Antibody Fv variants against UPF0250 protein BPP0168

The target is UPF0250 protein BPP0168 from Burkholderiales: MHNIPPEESLIEYPSDFPIKVMGKQHPEFAQTLTEVVLQFDPAFDPASVEMRPSKGGNYMGLTFTVRATSREQLDSLYRALHGHPMVSIVL

The starting Fv, with its heavy chain (HC) and light chain (LC) each numbered sequentially: VH: EVQLVQSGAEVKKPGSSVKVSCKASGYNLELYAISWVRQAPGQGLEWMGEIFPLFDETYYAQKFQGRVTITADESTSTAYMELSSLRSEDTAVYYCARREDSRGVFAYWGQGTLVTVSS VL: NFMLTQPHSVSESPGKTVTISCTRSSGSIDSGYVQWYQQRPGSAPTTVIYRYNERFSGVPDRFSGSIDSSSNSASLTISGLKTEDEADYYCQSYDYYGRGIVFGGGTKLTVL

Predicted structure:
């Protein structure tokens, strides 16, 4: 049974919410994670993904600015990203 | 082997600033967040904030917003925490710690830096 | 933001079992993994349990972690209590929504 959270929430819904993801370089890293994002934000624009490779080139950082529509939607997306085998870090 | 080695103890006057360093070795500083956590004498652990160098992102606990600055210098593999407008209640041991993944576990801690603020 | 509440102290005899609670004030305990740290006087914390119930490398199997969604809490259980287990214990979790890391207030374990 979950506690009812305090009324104070820092996220307004709907809003544009940036999510940062890092993993090892892989040719399909960005495409694969974009497909995950699309499951939770079907209108997400794949061309808007920001990419930031590590200086050594062995890791890739991605920023997905998603349309967050509810706490449940955002929680579900974060769980999917955290659980993904290609993902080392989600922020 | 991963190590975090911090600068030595400091004694400061109220109203001044302190800058504590955390030299990282055995890994690529860019790829992990470094958090700063303090502990006042006889008190618990208090998260102050962190930096994730790959994304050039810093995050601060609300209590310290405006007084703390966390930076990293990848060329020297060193993270820094600067706390300004020091008060006696800022007397604490300050730790740096590496966050191992997005889920917040800290496996590697610096040895701690005692900062004493006395009039 | 949320808080993690721990009892201030617990005590138990060698060989017995102790449980230290960690209650989350808002949002679900299921929304962020709970870690447990041990801290001896004069030392930095060391990891005991991560991801609710996984033991960190080198931690004896008499240390275990669990969660209880109905009370919105996590627990650290130490069975076969030894005098060397006397330390401060902290739970820690995080906030998905960008405020980062929260530590519990800490629990002093005394082994008598």
């Amino acid at each position: 049974m979950h506690n009812i959270p305090p009324e104070e929430s820092l996220i307004e819904y709907p809003s544009d919410f940036p999510i940062k993801v890092m993993g090892k370089q892989h040719p399909e890293f960005a495409q694969t994670l974009t497909e995950v994002v699309l499951q939770f934000d079907p209108a997400f624009d794949p061309a808007s993904v920001e990419m930031r490779p590590s200086k050594g080139g062995n890791y890739m950082g991605l920023t997905f600015t998603v349309r967050a529509t509810s706490r449940e939607q955002l929680d579900s997306l974060y769980r999917a990203l955290h659980g993904h085998p290609m993902v080392s870090i989600v922020l | 082997e991963v190590q975090l080695v911090q600068s030595g103890a400091e004694v400061k006057k109220p109203g001044s600033s302190v800058k504590v360093s955390c030299k990282a070795s055995g890994y690529n500083l860019e790829l992990y967040a470094i958090s700063w956590v303090r502990q006042a004498p006889g008190q618990g652990l208090e998260w102050m904030g962190e930096i994730f160098p790959l994304f050039d992102e810093t995050y601060y606990a609300q209590k310290f917003q405006g007084r703390v600055t966390i930076t990293a210098d990848e060329s020297t593999s060193t993270a820094y925490m600067e706390l300004s407008s020091l008060r006696s209640e800022d007397t604490a041991v300050y730790y740096c710690a590496r966050r191992e993944d997005s889920r917040g576990v800290f496996a590697y801690w610096g040895q701690g830096t005692l900062v004493t603020v006395s009039s | 933001n949320f808080m993690l509440t721990q009892p201030h102290s617990v005590s138990e005899s060698p060989g017995k079992t102790v449980t230290i609670s960690c209650t989350r004030s808002s949002g679900s305990i299921d929304s962020g993994y709970v870690q447990w740290y041990q801290q001896r006087p004069g030392s930095a914390p060391t990891t005991v349990i991560y991801r609710y119930n996984e033991r960190f490398s080198g931690v004896p199997d008499r240390f275990s972690g669990s969660i209880d969604s109905s009370s919105n809490s996590a627990s650290l259980t130490i069975s076969g209590l030894k005098t060397e287990d006397e330390a401060d214990y902290y739970c820690q979790s995080y906030d998905y929504y960008g405020r980062g890391i929260v530590f519990g207030g800490g629990t002093k374990l005394t082994v008598l």

All structures here are computed, and every effect on binding is a prediction rather than a measurement.

1. HC F55->T replaces a CDR-H2 ring that rests against target K20, M22, G61 and L91. After this swap, the binder is predicted to bind far more loosely, and the starting Fv remains the baseline. No reliable pose emerges, but threonine is probably too small to cover the same largely nonpolar patch.

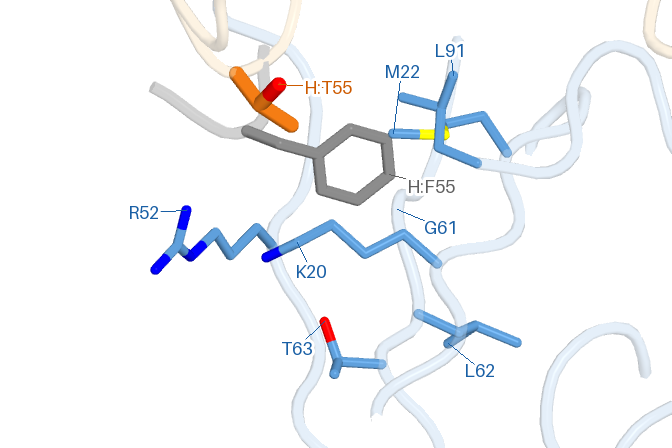
HC F55->T, with the old side chain in gray, the new one in orange, and target residues including K20, M22, G61 and L91 in blue. These views use one predicted model apiece and draw its polar contacts as dashes; the text follows the consensus of the predictions, so the two can differ.

2. LC Y96->L changes a CDR-L3 tyrosine that lies against target Y78 and H82. The design bearing it is predicted to perform like the baseline, which stands. Leucine meets target D75, Y78 and R79 and makes a backbone hydrogen bond to H82, while LC R99 reaches target F17. These contacts may compensate for the missing ring.

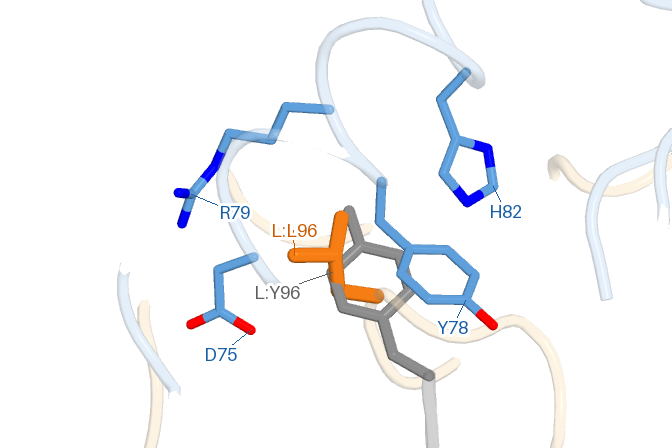
LC Y96->L with target D75, Y78, R79 and H82.

3. HC D101->N removes the charge from a CDR-H3 residue that only grazes target S88 and I89. Predicted binding is preserved, and the baseline is unchanged. Asparagine grazes the same pair, while a shift in pose separates LC Y96 from target Y78 and LC Y97 from target R71. The charge seems to matter little in this setting.

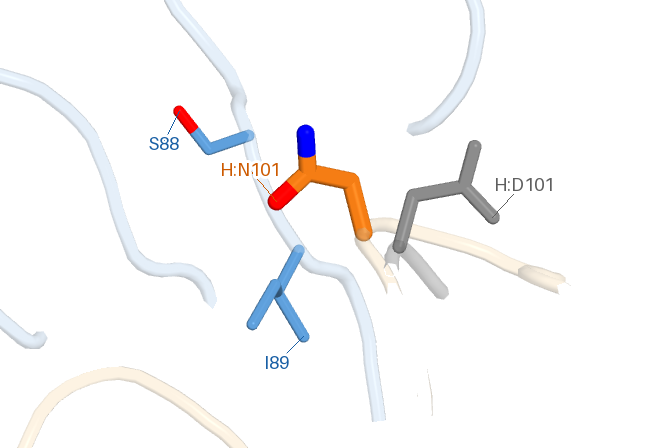
HC D101->N beside target S88 and I89.

4. HC F55->D puts an acid in place of the ring covering target K20, M22, G61 and L91. The binder is expected to lose affinity relative to the baseline, so the swap is dropped. The pose is too uncertain to read, though a short, charged side chain is plausibly a poor partner for methionine and leucine.

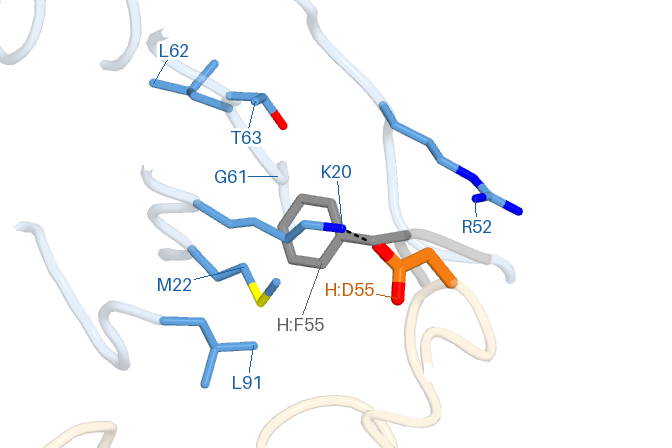
HC F55->D with target K20, M22, G61 and L91.

5. LC G98->I adds a branched side chain at a CDR-L3 position with no consistent target contact. After the swap, the binder is predicted to bind tighter, and this design becomes the baseline. Isoleucine has no consistent contact here either, but the pose shifts: LC Y96 touches and hydrogen-bonds to target D75, and LC R99 meets target F17. Replacing a flexible glycine may help position these neighbors.

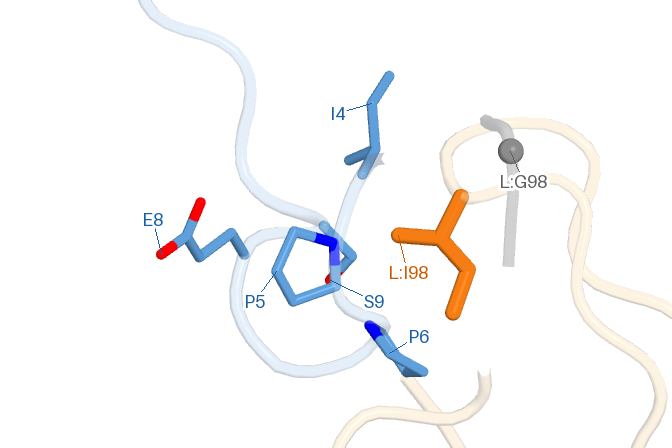
LC G98->I with target I4, P5, P6, E8 and S9.

6. HC F55->W enlarges the ring that sits on target K20, M22, G61 and L91. This design underperforms the baseline in the predictions and is set aside. Tryptophan keeps all those partners and adds target V21, so the contacts do not explain the loss. Its bulk may simply fit less comfortably.

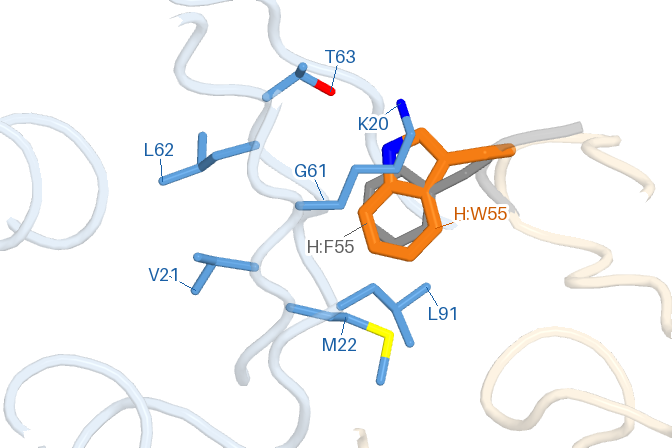
HC F55->W among target K20, V21, M22, G61 and L91.

7. HC F52->L trims a CDR-H2 side chain that touches target M22, I89 and L91. Predicted binding is improved, and the swap joins LC I98 in the baseline. Leucine contacts target K20 and L91 in a shifted pose, where HC Y32, D101 and S102 gain target I89, H82 and Y78, respectively. Some packing is lost, including HC F55 against target L91, but the smaller residue may let the other HC loops settle better.

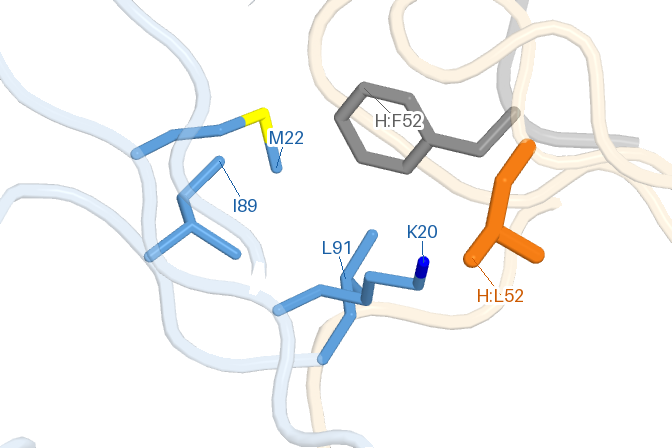
HC F52->L with target K20, M22, I89 and L91.

8. LC R99->T shortens a CDR-L3 arginine that just brushes target L91. The binder is expected to show lower affinity than the baseline, so arginine stays. Threonine finds no lasting partner, although HC L54 gains target R52. So faint an original contact hardly explains the loss; arginine's reach or charge may contribute.

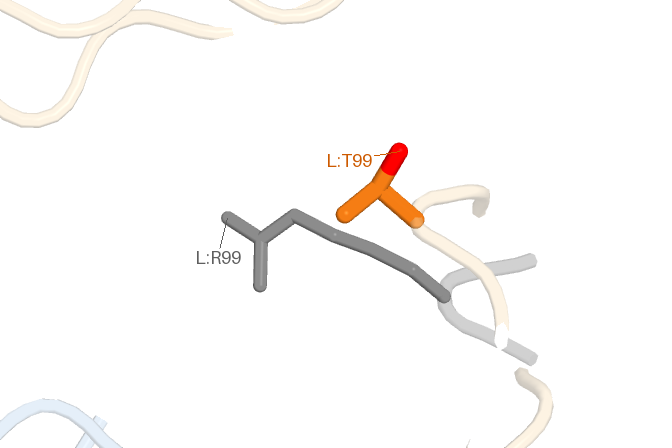
LC R99->T, with the old binder overlaid on the new pose and no target residue near enough to draw.

9. LC S31->Q lengthens a CDR-L1 residue whose backbone hydrogen-bonds to target R71. With this swap, the binder is predicted to bind tighter, and the design becomes the baseline. Glutamine keeps the bond and also lies against target R71, while the pose shifts and HC L52 leaves target K20. The added packing is a plausible source of the gain.

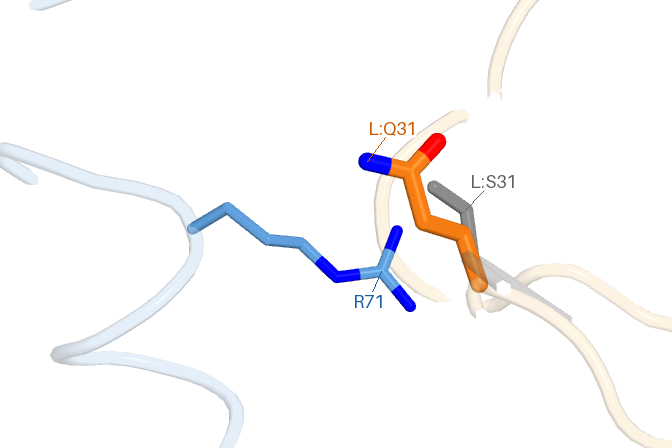
LC S31->Q beside target R71.

10. HC E30->W replaces a CDR-H1 glutamate that contacts target S54 and K55 and hydrogen-bonds to the K55 backbone. The design is predicted to underperform the baseline and is not kept. Tryptophan makes no stable contact; HC L31 gains target M22, and LC R99 loses target P18. Giving up the polar hold on this target loop probably accounts for the cost.

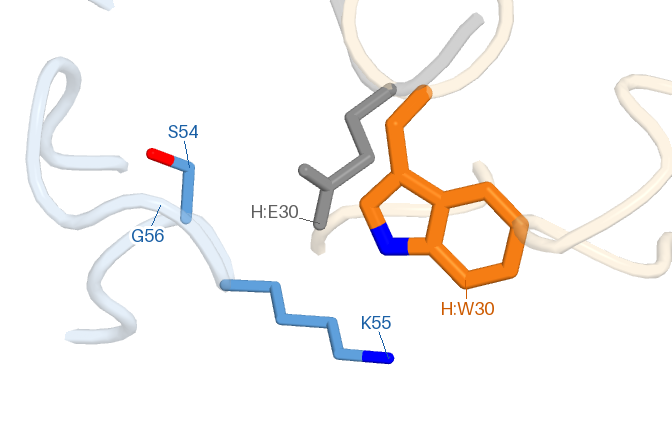
HC E30->W with target S54, K55 and G56.

11. LC Y96->T removes a ring that now lies against target D75 and Y78 and hydrogen-bonds to D75. Modeled binding is preserved, and the baseline keeps tyrosine. In a shifted pose, threonine only skims target F17 and Y78. The contacts do not explain this tolerance, but the ring appears dispensable.

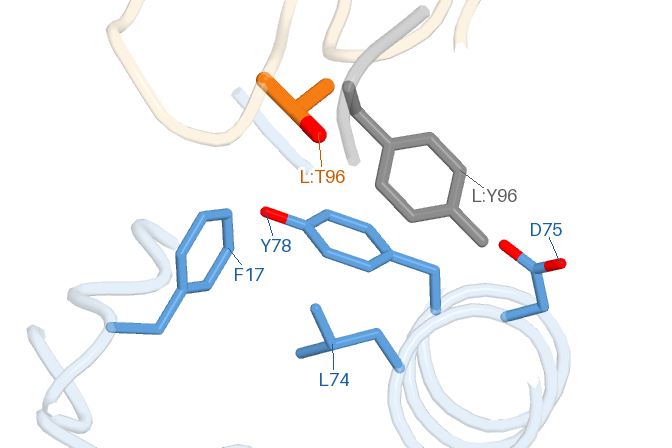
LC Y96->T with target F17, L74, D75 and Y78.

12. HC S102->T adds a methyl group to a CDR-H3 serine that touches target Y78, V90 and L91, hydrogen-bonds to H82 and pairs backbone to backbone with V90. A large loss in affinity is expected relative to the baseline, which stands. Threonine retains target Y78 and L91 but loses both hydrogen bonds, and the shifted pose takes HC F55 off target M22. The site seems too tight for a branched residue.

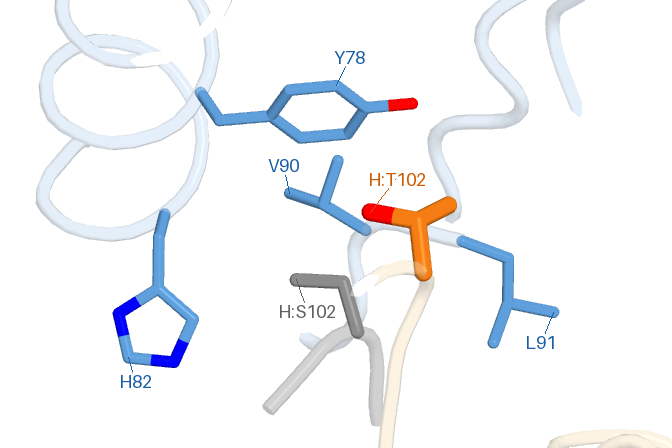
HC S102->T among target Y78, H82, V90 and L91.

13. LC G100->E places an acid at a CDR-L3 position with no regular target partner. The binder is predicted to bind as before, and the swap is not carried forward. Glutamate also finds no partner, which may be why it is tolerated, although HC R103 loses its hydrogen bond to target H82.

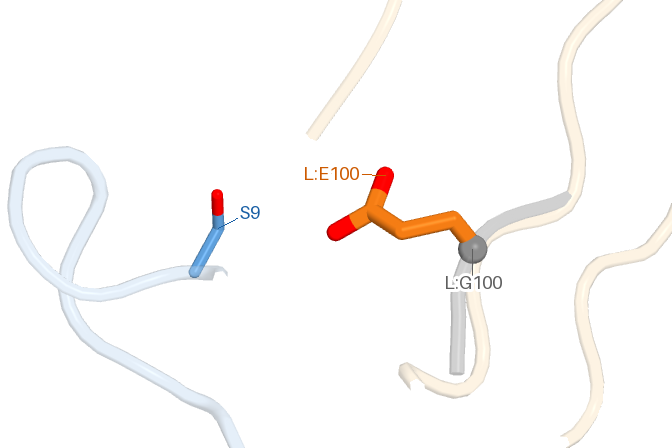
LC G100->E with target S9.

14. HC L54->E replaces a CDR-H2 leucine that rests on target M22 and S54 and makes a backbone hydrogen bond to R52. This design falls far below the baseline in predicted binding and is dropped. In a different pose, glutamate touches target S54 and Y59 and forms hydrogen bonds with S54 and the backbones of K55 and G56. These apparently cannot repay the loss of nonpolar contact with target M22.

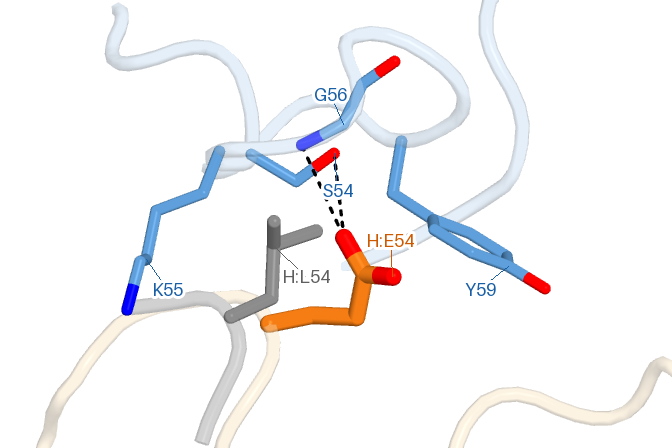
HC L54->E with target S54, K55, G56 and Y59, the old binder overlaid on the new pose.

15. HC F55->Y adds a hydroxyl to the ring now touching target K20, M22, G61, L62 and L91. Predicted binding is preserved, and phenylalanine stays in the baseline. Tyrosine keeps all but target L91 and hydrogen-bonds to the backbones of target V21 and L62. Taken with threonine, aspartate and tryptophan, this suggests a site sized for a single aromatic ring.

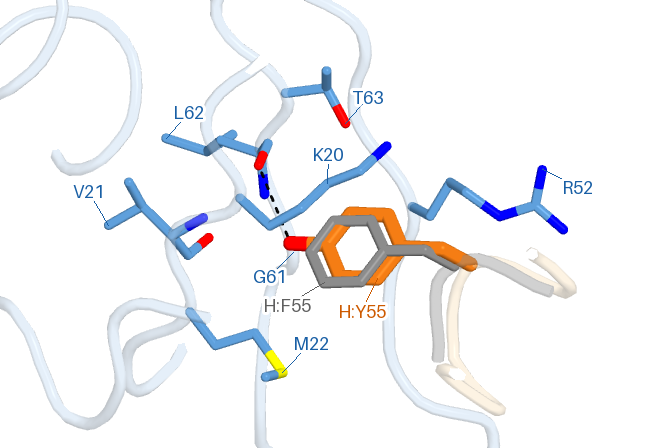
HC F55->Y among target K20, V21, M22, G61 and L62.

16. LC Y96->F takes the hydroxyl from the tyrosine that hydrogen-bonds to target D75 and contacts D75 and Y78. The binder is expected to lose affinity, so the baseline holds. Phenylalanine settles against target F17, Y78, V90 and L91; HC S102 trades its bond to target H82 for others, and LC Q31 loses its bond to target R71. Since leucine and threonine are tolerated, the cost may lie in this rearrangement more than in the missing hydroxyl itself.

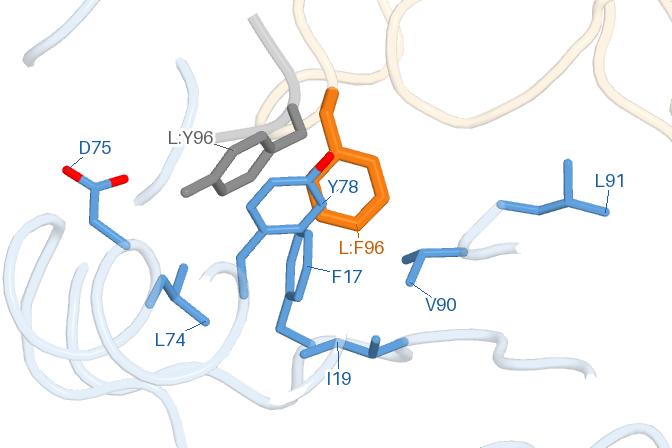
LC Y96->F with target F17, D75, Y78, V90 and L91.

17. HC D101->I puts a hydrophobic side chain where aspartate now rests against target H82. Predicted binding is severely impaired, and aspartate stays. Isoleucine instead meets target M22 and Y59, and the shifted pose breaks the hold of HC E30 on target K55. Because asparagine is tolerated on an earlier baseline, polarity or shape probably matters more than charge.

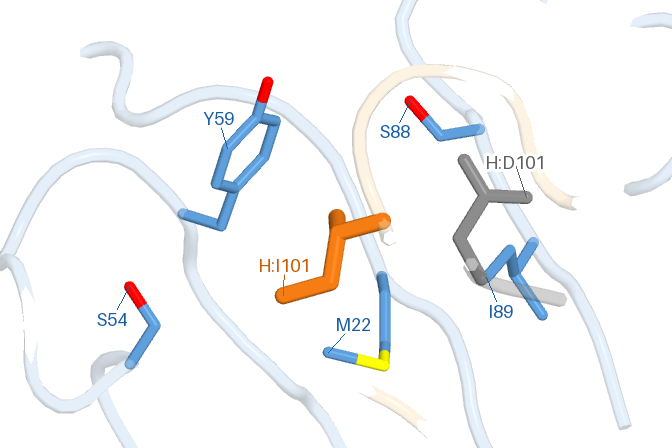
HC D101->I with target M22, S54, Y59, S88 and I89, the old binder overlaid on the new pose.

18. LC R99->I replaces the arginine that now lies along target F17 and P18. The binder is predicted to bind far more loosely, and the baseline stands. Isoleucine has no lasting contact, though in the shifted pose HC L52 regains target K20 and LC Y97 bonds to the backbone of target R71. Like threonine, it may lack the reach or charge this position needs.

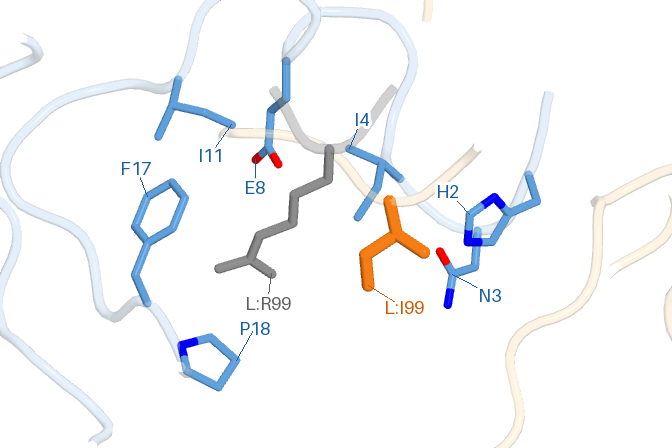
LC R99->I with target residues including I11, F17 and P18.

The best design overall carries HC F52->L, LC S31->Q and LC G98->I, and is predicted to bind far better than the start, with a confidently modeled interface: VH: EVQLVQSGAEVKKPGSSVKVSCKASGYNLELYAISWVRQAPGQGLEWMGEILPLFDETYYAQKFQGRVTITADESTSTAYMELSSLRSEDTAVYYCARREDSRGVFAYWGQGTLVTVSS VL: NFMLTQPHSVSESPGKTVTISCTRSSGSIDQGYVQWYQQRPGSAPTTVIYRYNERFSGVPDRFSGSIDSSSNSASLTISGLKTEDEADYYCQSYDYYIRGIVFGGGTKLTVL

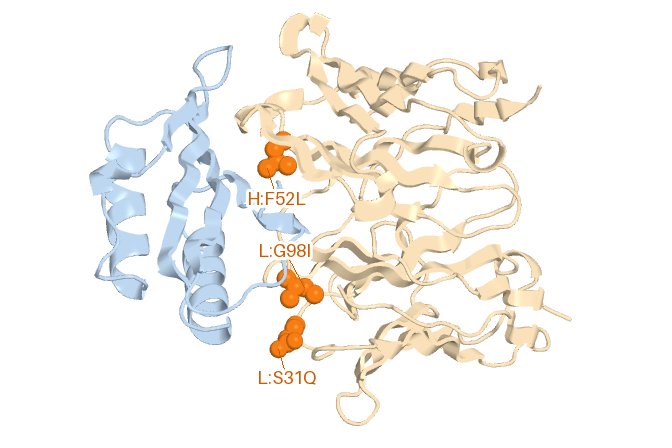
The final complex, with the target in pale blue, the binder in pale orange and the side chains changed from the start as orange spheres.

On the target's strands, the predictions favor nonpolar side chains of moderate size: phenylalanine or tyrosine at HC 55 over target K20, M22 and G61, leucine at HC 54 against target M22, and leucine at HC 52 against target L91. Around target H82 and V90, they favor serine at HC 102 and a small polar residue at HC 101. Glutamate at HC 30 holds the target loop at K55.

On the LC side, they favor glutamine at LC 31 against target R71, arginine at LC 99 along target F17 and P18, and isoleucine at LC 98, which touches target L10 in the final model. LC Y97 contacts target Y13, R71 and L74, but no alternative is tested. LC 96 accepts tyrosine, threonine or, on the starting Fv, leucine, and LC 100 accepts glutamate.

The predictions argue against acids at HC 54 and 55, threonine or tryptophan at HC 55, tryptophan at HC 30 and phenylalanine at LC 96. They also disfavor the beta-branched residues tried at HC 101, HC 102 and LC 99.